# Side-chain changes in a nanobody against a YdhG-like domain-containing protein

The nanobody covers a patch of β-strands and neighbouring loops on its target, a YdhG-like domain-containing protein. The strands present aromatic and aliphatic side chains, while the loops add glycines and polar and charged groups. Every contact and binding outcome here is inferred from computed structures, with nothing measured.

Target sequence: METIQLKDPNTPPSDEVLANVLGDSYDAFDELMKTVAEPPYELLAGWNYYKDGKAWLCKVQFKKKTVFWLSVWNQYFKTAFYFTKKTKPGVMELDIDDAIKSEFDQKELTGKLIPLVINVTGKEQLKDLLTIVEYKKRLK

Starting nanobody: QLQLVESGGGLVQAGGSLRLSCTASGSTSDMGWFRQGPGKEREFVAYIYVLLGIIYYADSVKGRFTISRDNAKNTLYLQMNSLKSEDTAVYYCAAAPAFFATSLVWGKGTRVTVSS

Backbone model:
């Protein structure tokens, strides 16, 4: 059964907590977060506990714009980007795995915003993630 | 398993008001209302994006409908004012059971009929 982790508001995520929960996926998490913090990305990451979903999430921003959100699961993490009907065609043109595009294309049920969600288990997925980060950063 | 139970539907005259409720049996993140009119596809009505702190409405209901959430009661509301015959539909509550969940959980729906 797939269950989101980091549900205790009294246990903020630490490197030790994250390594324990992510296991073999921790190296991908660590590389992603180090990479996006540096030029040319220069993103800022912050952890907060969200009562409405009862979990700690990492919000990753460029200046005041949210680029993606990160949630922690057992042995993997998810990254979520929000796009709109206007910005969807640009996603579909990216040089990324067709499976990501196919899942994204099916998600228009929630109204105006369209989430792009990637389950990340390994470093081999980071190239696609960074391509999406670059696209999201360029918007408006 | 997360379950959603809608209530508050019924028969109402055009120009009237109704308030729909949706009670969740457990934790939710994003939540919203959808509807399916006779012979039509299910369509978006109003949705709350928790992480962005924003609410969207379908153009057809802006200014007439208000979505709200009472976290203490685990309940989502839809206040429907100035109802039109075009608003006749089965209204569904939907919720993400966790942040970035693969799919939404859906209620069974509550029927709203607007008579002229």
């Amino acid at each position: 059964m797939e269950t989101i982790q980091l549900k205790d508001p009294n246990t903020p995520p630490s490197d030790e907590v994250l390594a324990n929960v992510l296991g073999d996926s921790y190296d991908a998490f660590d590389e992603l977060m180090k990479t996006v913090a540096e030029p040319p990305y220069e993103l800022l990451a912050g952890w907060n506990y969200y009562k409405d979903g009862k979990a700690w999430l990492c919000k990753v921003q460029f200046k005041k714009k949210t680029v993606f959100w990160l949630s922690v699961w057992n042995q993997y993490f998810k990254t979520a980007f929000y796009f709109t009907k206007k910005t969807k065609p640009g996603v579909m043109e990216l040089d990324i795995d067709d499976a990501i595009k196919s899942e994204f294309d099916q998600k228009e049920l929630t109204g105006k915003l369209i989430p792009l969600v990637i389950n990340v288990t390994g470093k081999e997925q980071l190239k696609d993630l960074l391509t999406i980060v670059e696209y999201k950063k360029r918007l408006k | 398993q997360l379950q959603l139970v809608e209530s508050g539907g019924g028969l109402v005259q055009a120009g009237g008001s109704l308030r729909l409720s949706c009670t969740a049996s457990g934790s939710t993140s994003d939540m919203g209302w959808f509807r399916q009119g006779p012979g039509k596809e299910r369509e978006f009505v109003a949705y709350i994006y928790v992480l962005l702190g924003i609410i969207y409405y379908a153009d057809s209901v802006k200014g007439r409908f208000t979505i709200s959430r009472d976290n203490a009661k685990n309940t989502l509301y839809l206040q429907m004012n100035s109802l039109k015959s075009e608003d006749t539909a089965v209204y569904y509550c939907a919720a993400a059971p966790a942040f970035f969940a693969t799919s939404l959980v859906w209620g069974k729906g509550t029927r709203v009929t607007v008579s002229s």

Residues are numbered sequentially along each chain, not by an antibody scheme. The starting nanobody serves as the best design so far until a mutant surpasses it.

## Y47F

Y47F is predicted to be harmful. Binder Y47 rests against target T110, whereas F47 makes no lasting contact, and binder N71 loses its hydrogen bond to target D52. The hydroxyl may help seat the ring beside this polar loop.

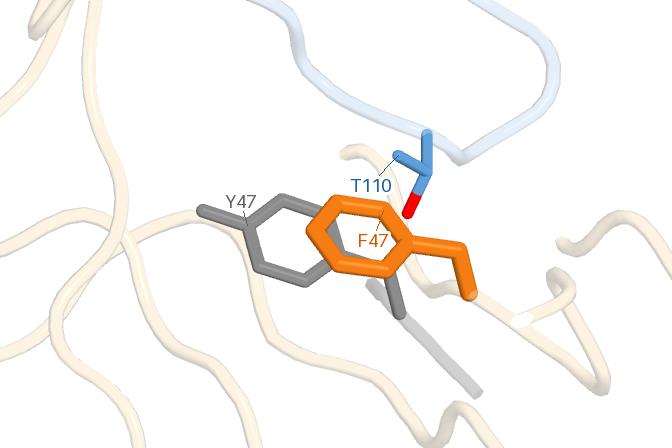
Y47F beside target T110, with the old side chain in gray, the new one in orange and the target in blue. Only one of the repeated predictions is pictured each time, with dashes for its possible hydrogen bonds; the description keeps to bonds found in a majority of the models.

## F100I

With F100I, predicted affinity is much lower. Binder F100 lies against target W69, S71, K78, A80 and V117, and its backbone hydrogen-bonds to target K78. Isoleucine keeps most of these neighbours and adds target L70, but loses both interactions with K78. A smaller, branched side chain probably covers this strand surface less well than a flat ring.

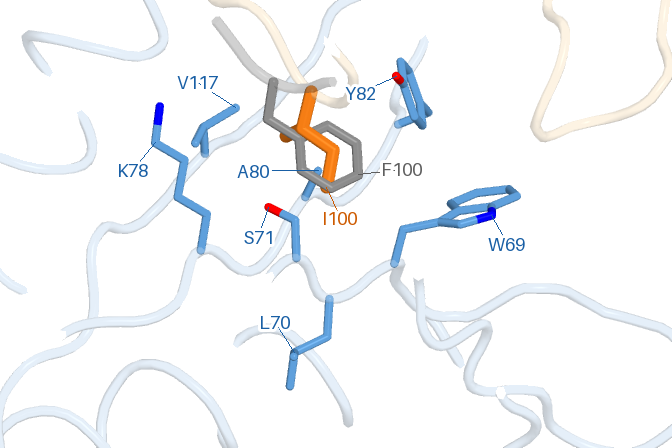
F100I among target W69, S71, K78, A80 and V117.

## Y49V

Predicted binding is essentially unchanged by Y49V, which is not carried forward. Valine keeps the tyrosine's packing against target Y82 and L113 but gives up hydrogen bonds to target T110 and the L113 backbone. New hydrogen bonds between binder T102 and target E2 may offset that loss.

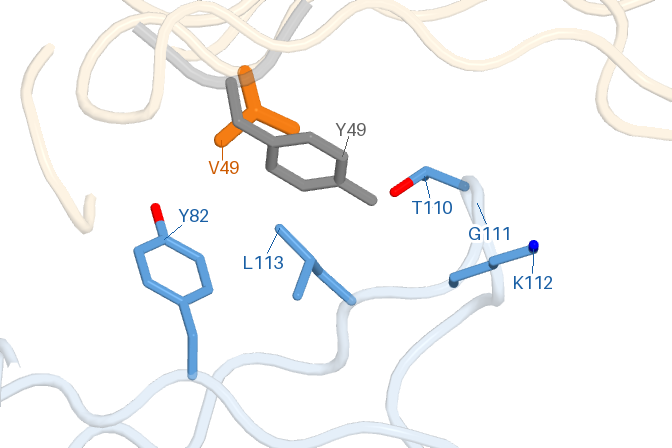
Y49V with target Y82 and T110 through L113.

## L51W+I54F

Together, L51W and I54F are predicted to be harmless, and neither is kept. Like leucine, binder W51 touches target Y50, L57 and W69, and it adds a backbone hydrogen bond to target D52. It also reaches target Y82 as binder Y49 and L52 lose that contact, so gains and losses may cancel. Binder position 54 makes no steady contact with either side chain.

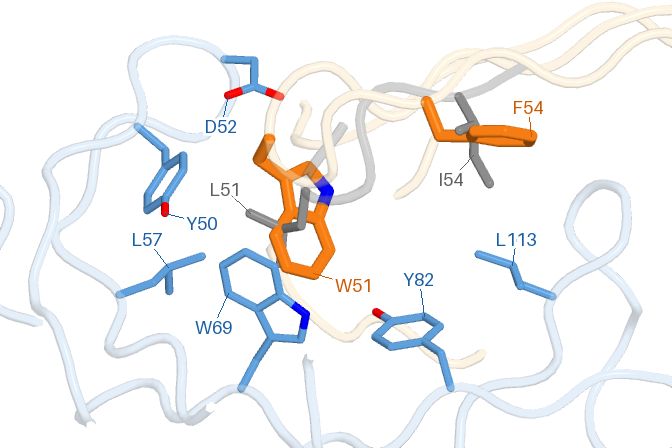
L51W+I54F with target Y50, D52, L57, W69, Y82 and L113.

## L51F

L51F underperforms in silico. The ring meets the same target residues as leucine: Y50, L57 and W69. Despite some gains elsewhere, binder Y49 leaves target Y82, binder L52 leaves target L113, and binder F100 loses its hydrogen bond to target K78. Fitting this particular ring may shift the surrounding side chains.

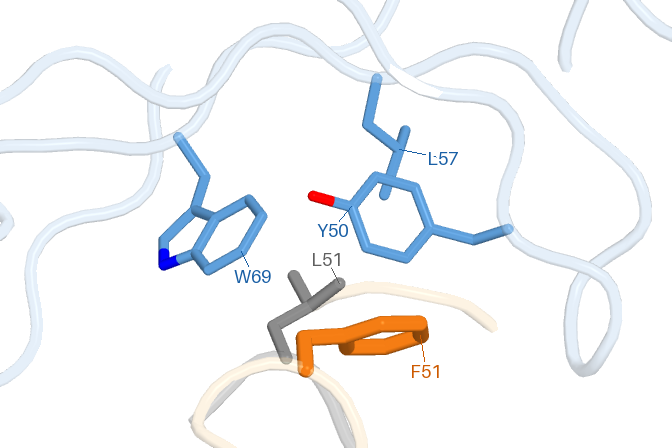
L51F against target Y50, L57 and W69.

## Y56W

Y56W leaves predicted affinity about level and is not adopted. Binder Y56 touches target K112 and L113, while tryptophan touches only K112, so the larger ring appears to add nothing useful.

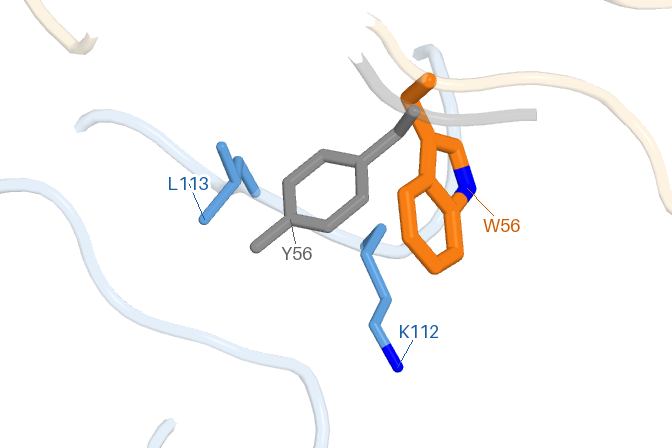
Y56W next to target K112 and L113.

## L51E

L51E is predicted to diminish binding sharply. Glutamate still meets target Y50 and W69, but it loses target L57 and brings a negative charge close to target D52. Repulsion and the cost of stripping water from a carboxylate in a hydrophobic site are likely causes.

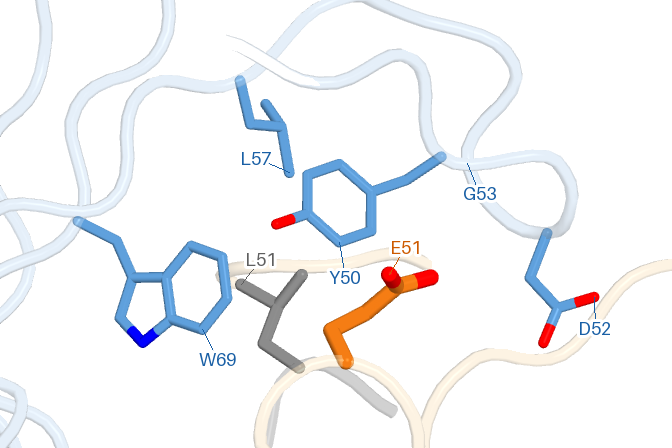
L51E near target Y50, D52, L57 and W69.

## A98S

The A98S mutant performs about equally in silico and is set aside. Alanine only grazes target I4 and W73, and serine grazes W73 alone. Binder F100 loses its hydrogen bond to target K78 here too, which suggests that this bond is dispensable.

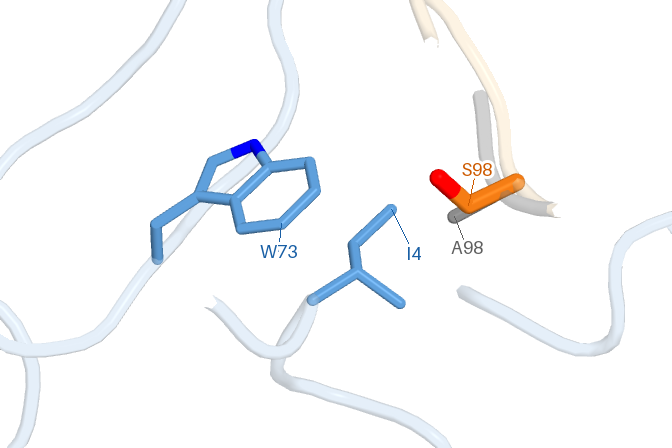
A98S with target I4 and W73.

## I54W+F100S

Predicted binding is greatly reduced for I54W+F100S. The nanobody cannot be placed reliably on the target, so its new contacts are unknown. Binder I54 has no steady contact to lose, making removal of the F100 ring the likelier cause, in line with F100I. Neither change is tested alone, however.

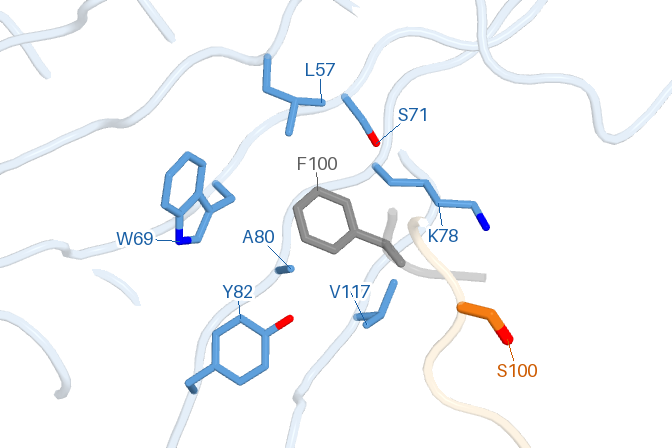
The F100S change with target W69, S71, K78, A80 and V117.

## L51Y+A98F

Combining L51Y with A98F is predicted to be very harmful. Binder Y51 keeps target Y50 and W69 but trades hydrophobic L57 for acidic D52, while binder F98 settles against target W73. The loss of target L57 echoes L51E, although either change could be responsible.

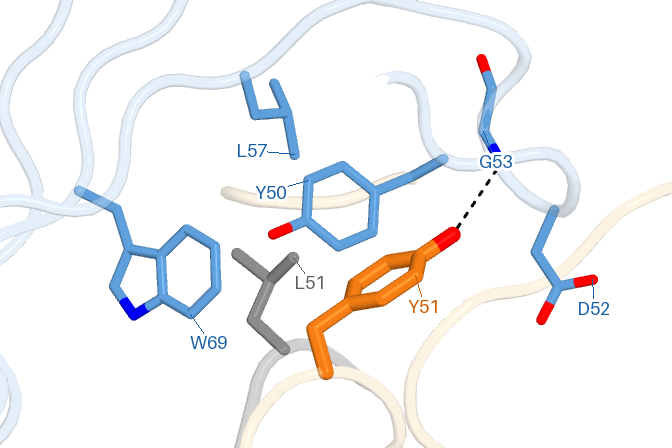
The L51Y change among target Y50, D52, L57 and W69.

## I54F

On its own, I54F lowers predicted affinity. Neither side chain holds a steady target contact, so direct packing does not explain this. Elsewhere, binder Y49 slips off target Y82 and binder F100 stops packing against target K78. The neutral result for L51W+I54F hints that tryptophan offsets this cost.

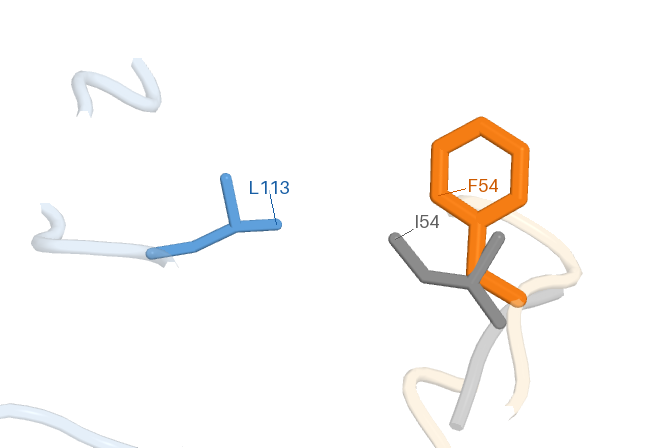
I54F shown with target L113.

## L52I

L52I is predicted to be harmless, with no gain to carry forward. Isoleucine keeps leucine's contact with target L113 and loses target Y82, while binder S27 picks up target K54. The exact shape of leucine seems unnecessary here.

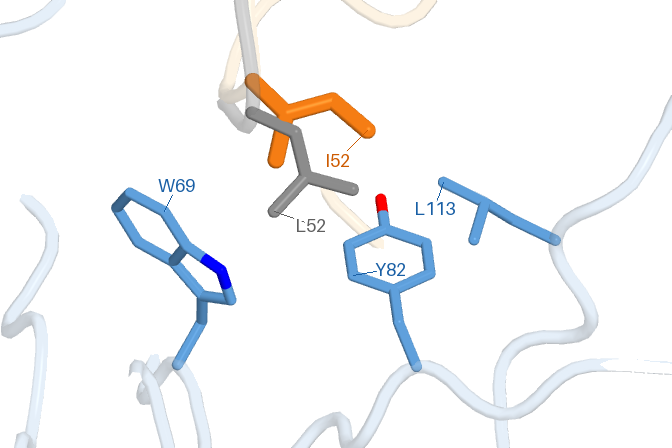
L52I with target W69, Y82 and L113.

## S29A

S29A is predicted to boost binding and becomes the best design so far. Both serine and alanine merely brush target D52 and G53, so local contacts do not account for the gain. Binder S27 now meets target K54 and binder T102 hydrogen-bonds to target E2, perhaps reflecting a small adjustment of the loops.

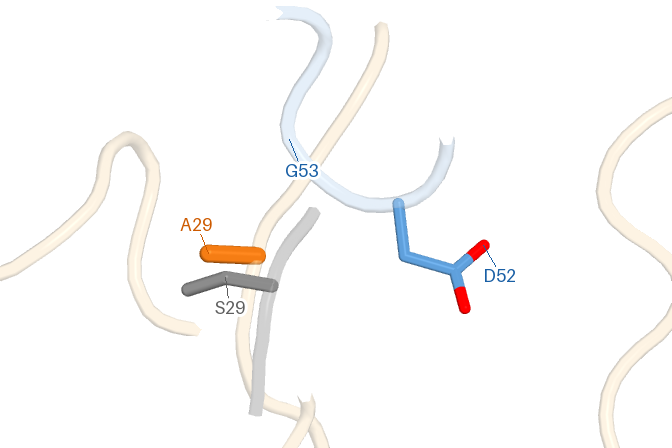
S29A beside target D52 and G53.

## Y56S

Added to S29A, Y56S outperforms in silico and is kept. The tyrosine's packing against target K112 and L113 gives way to a hydrogen bond from serine to the K112 backbone, although binder Y49 loses its bond to target T110. Since tryptophan brings no benefit, a short polar group may suit this loop better than bulk.

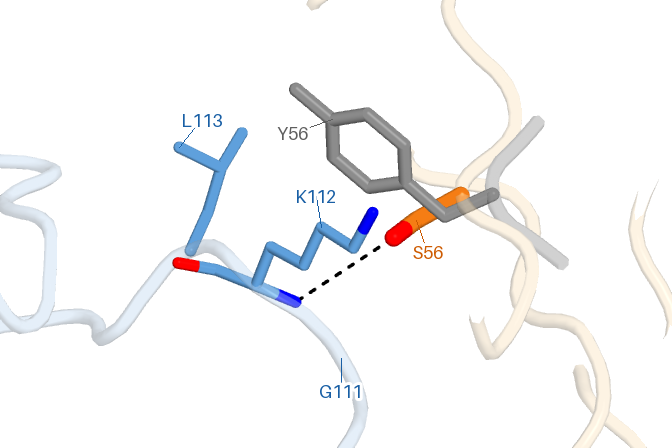
Y56S along target G111, K112 and L113.

## L52E+A96L

Predicted binding is improved when L52E+A96L joins S29A+Y56S, and both changes are carried forward. In this background binder L52 touches target W69, Y82 and L113. Glutamate keeps the last two contacts and hydrogen-bonds to W69, whose indole NH is a natural partner for a carboxylate.

Binder Y49 also gains hydrogen bonds to target T110, while target K112 loses both a salt bridge with binder D59 and a close approach to the like-charged binder K62. Binder position 96 has no steady target contact before or after, but an indirect effect is possible, so the gain belongs to the pair.

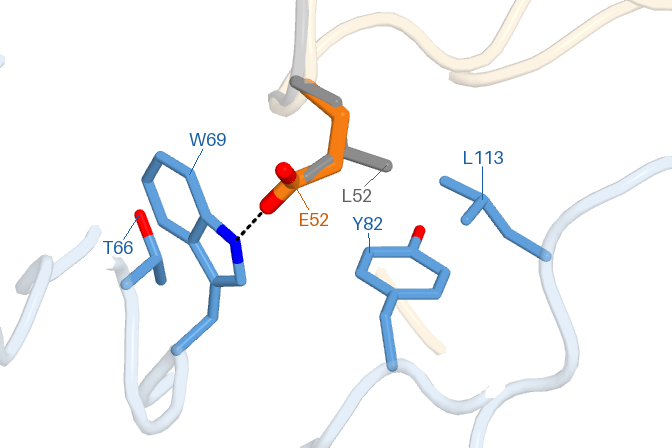
The L52E change with target T66, W69, Y82 and L113.

## D30S

With D30S, predicted affinity is far lower than for the best design so far, and no reliable binding arrangement emerges. Binder D30 only skims target Y82, too little to explain the drop. The aspartate may instead support the shape of the nanobody's own loops.

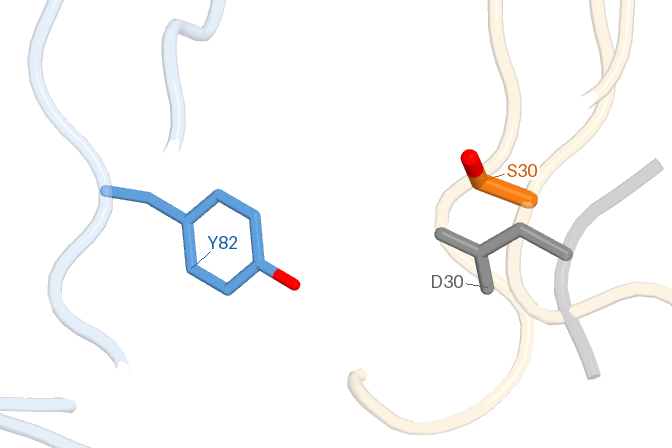
D30S near target Y82.

## S27D+Y49L

S27D+Y49L is predicted to diminish binding and is not kept. Binder D27 retains serine's contact with target K54 and forms salt bridges to target K7 and K54. Binder L49 holds target Y82 and L113 but lacks the tyrosine's hydrogen bonds, which by now reach the target T110 side chain and the backbone from T110 through L113. Binder S56 also loses its bond to target K112. These losses may outweigh the salt bridges, though the two changes are not separated and Y49V is neutral in the starting design.

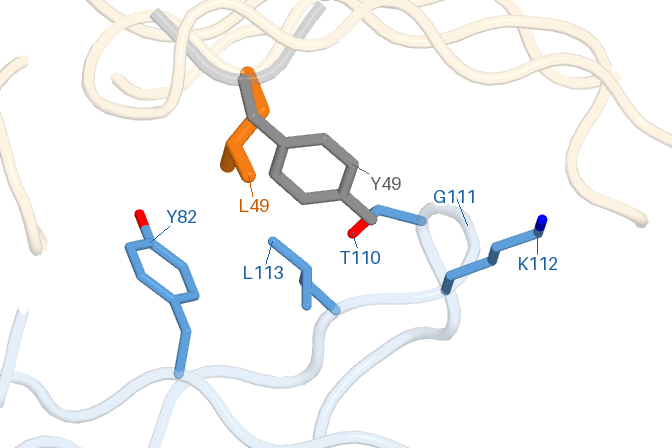
The Y49L change with target Y82 and T110 through L113.

## S29A+L52E+Y56S+A96L

The best design overall carries S29A+L52E+Y56S+A96L. Its predicted binding is much improved over the start, and its interface is modelled with confidence.

Final nanobody: QLQLVESGGGLVQAGGSLRLSCTASGSTADMGWFRQGPGKEREFVAYIYVLEGIISYADSVKGRFTISRDNAKNTLYLQMNSLKSEDTAVYYCAALPAFFATSLVWGKGTRVTVSS

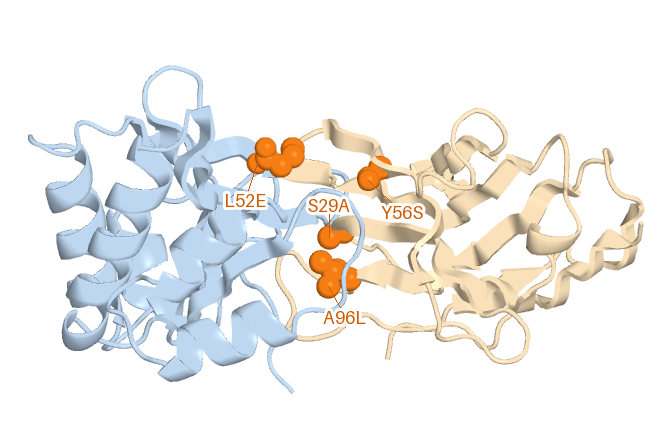
The whole final complex, with the target in pale blue, the binder in pale orange and the side chains that differ from the start as orange spheres.

## What this target wants from a binder

The predictions favor a hydrophobic centre. Binder F100 covers target W69, A80, Y82 and V117, and binder L51 meets target Y50, L57 and W69. Binder F99, which is never varied, shares target Y50 and L57. At binder position 51, tryptophan is tolerated alongside I54F, but phenylalanine is disfavored.

Around that centre, the predictions favor well-placed hydrogen bonds: binder S56 to the target K112 backbone and binder E52, tested only with L96, to target W69. Binder Y47 and Y49 line the target loop around T110, though valine can replace Y49 in the starting design. Binder A29 and D30 are preferred despite their slight contact.

The models argue against trading binder F100 for a smaller side chain, placing an acid at binder position 51 near target D52, removing the binder Y47 hydroxyl, or introducing I54F alone or D30S.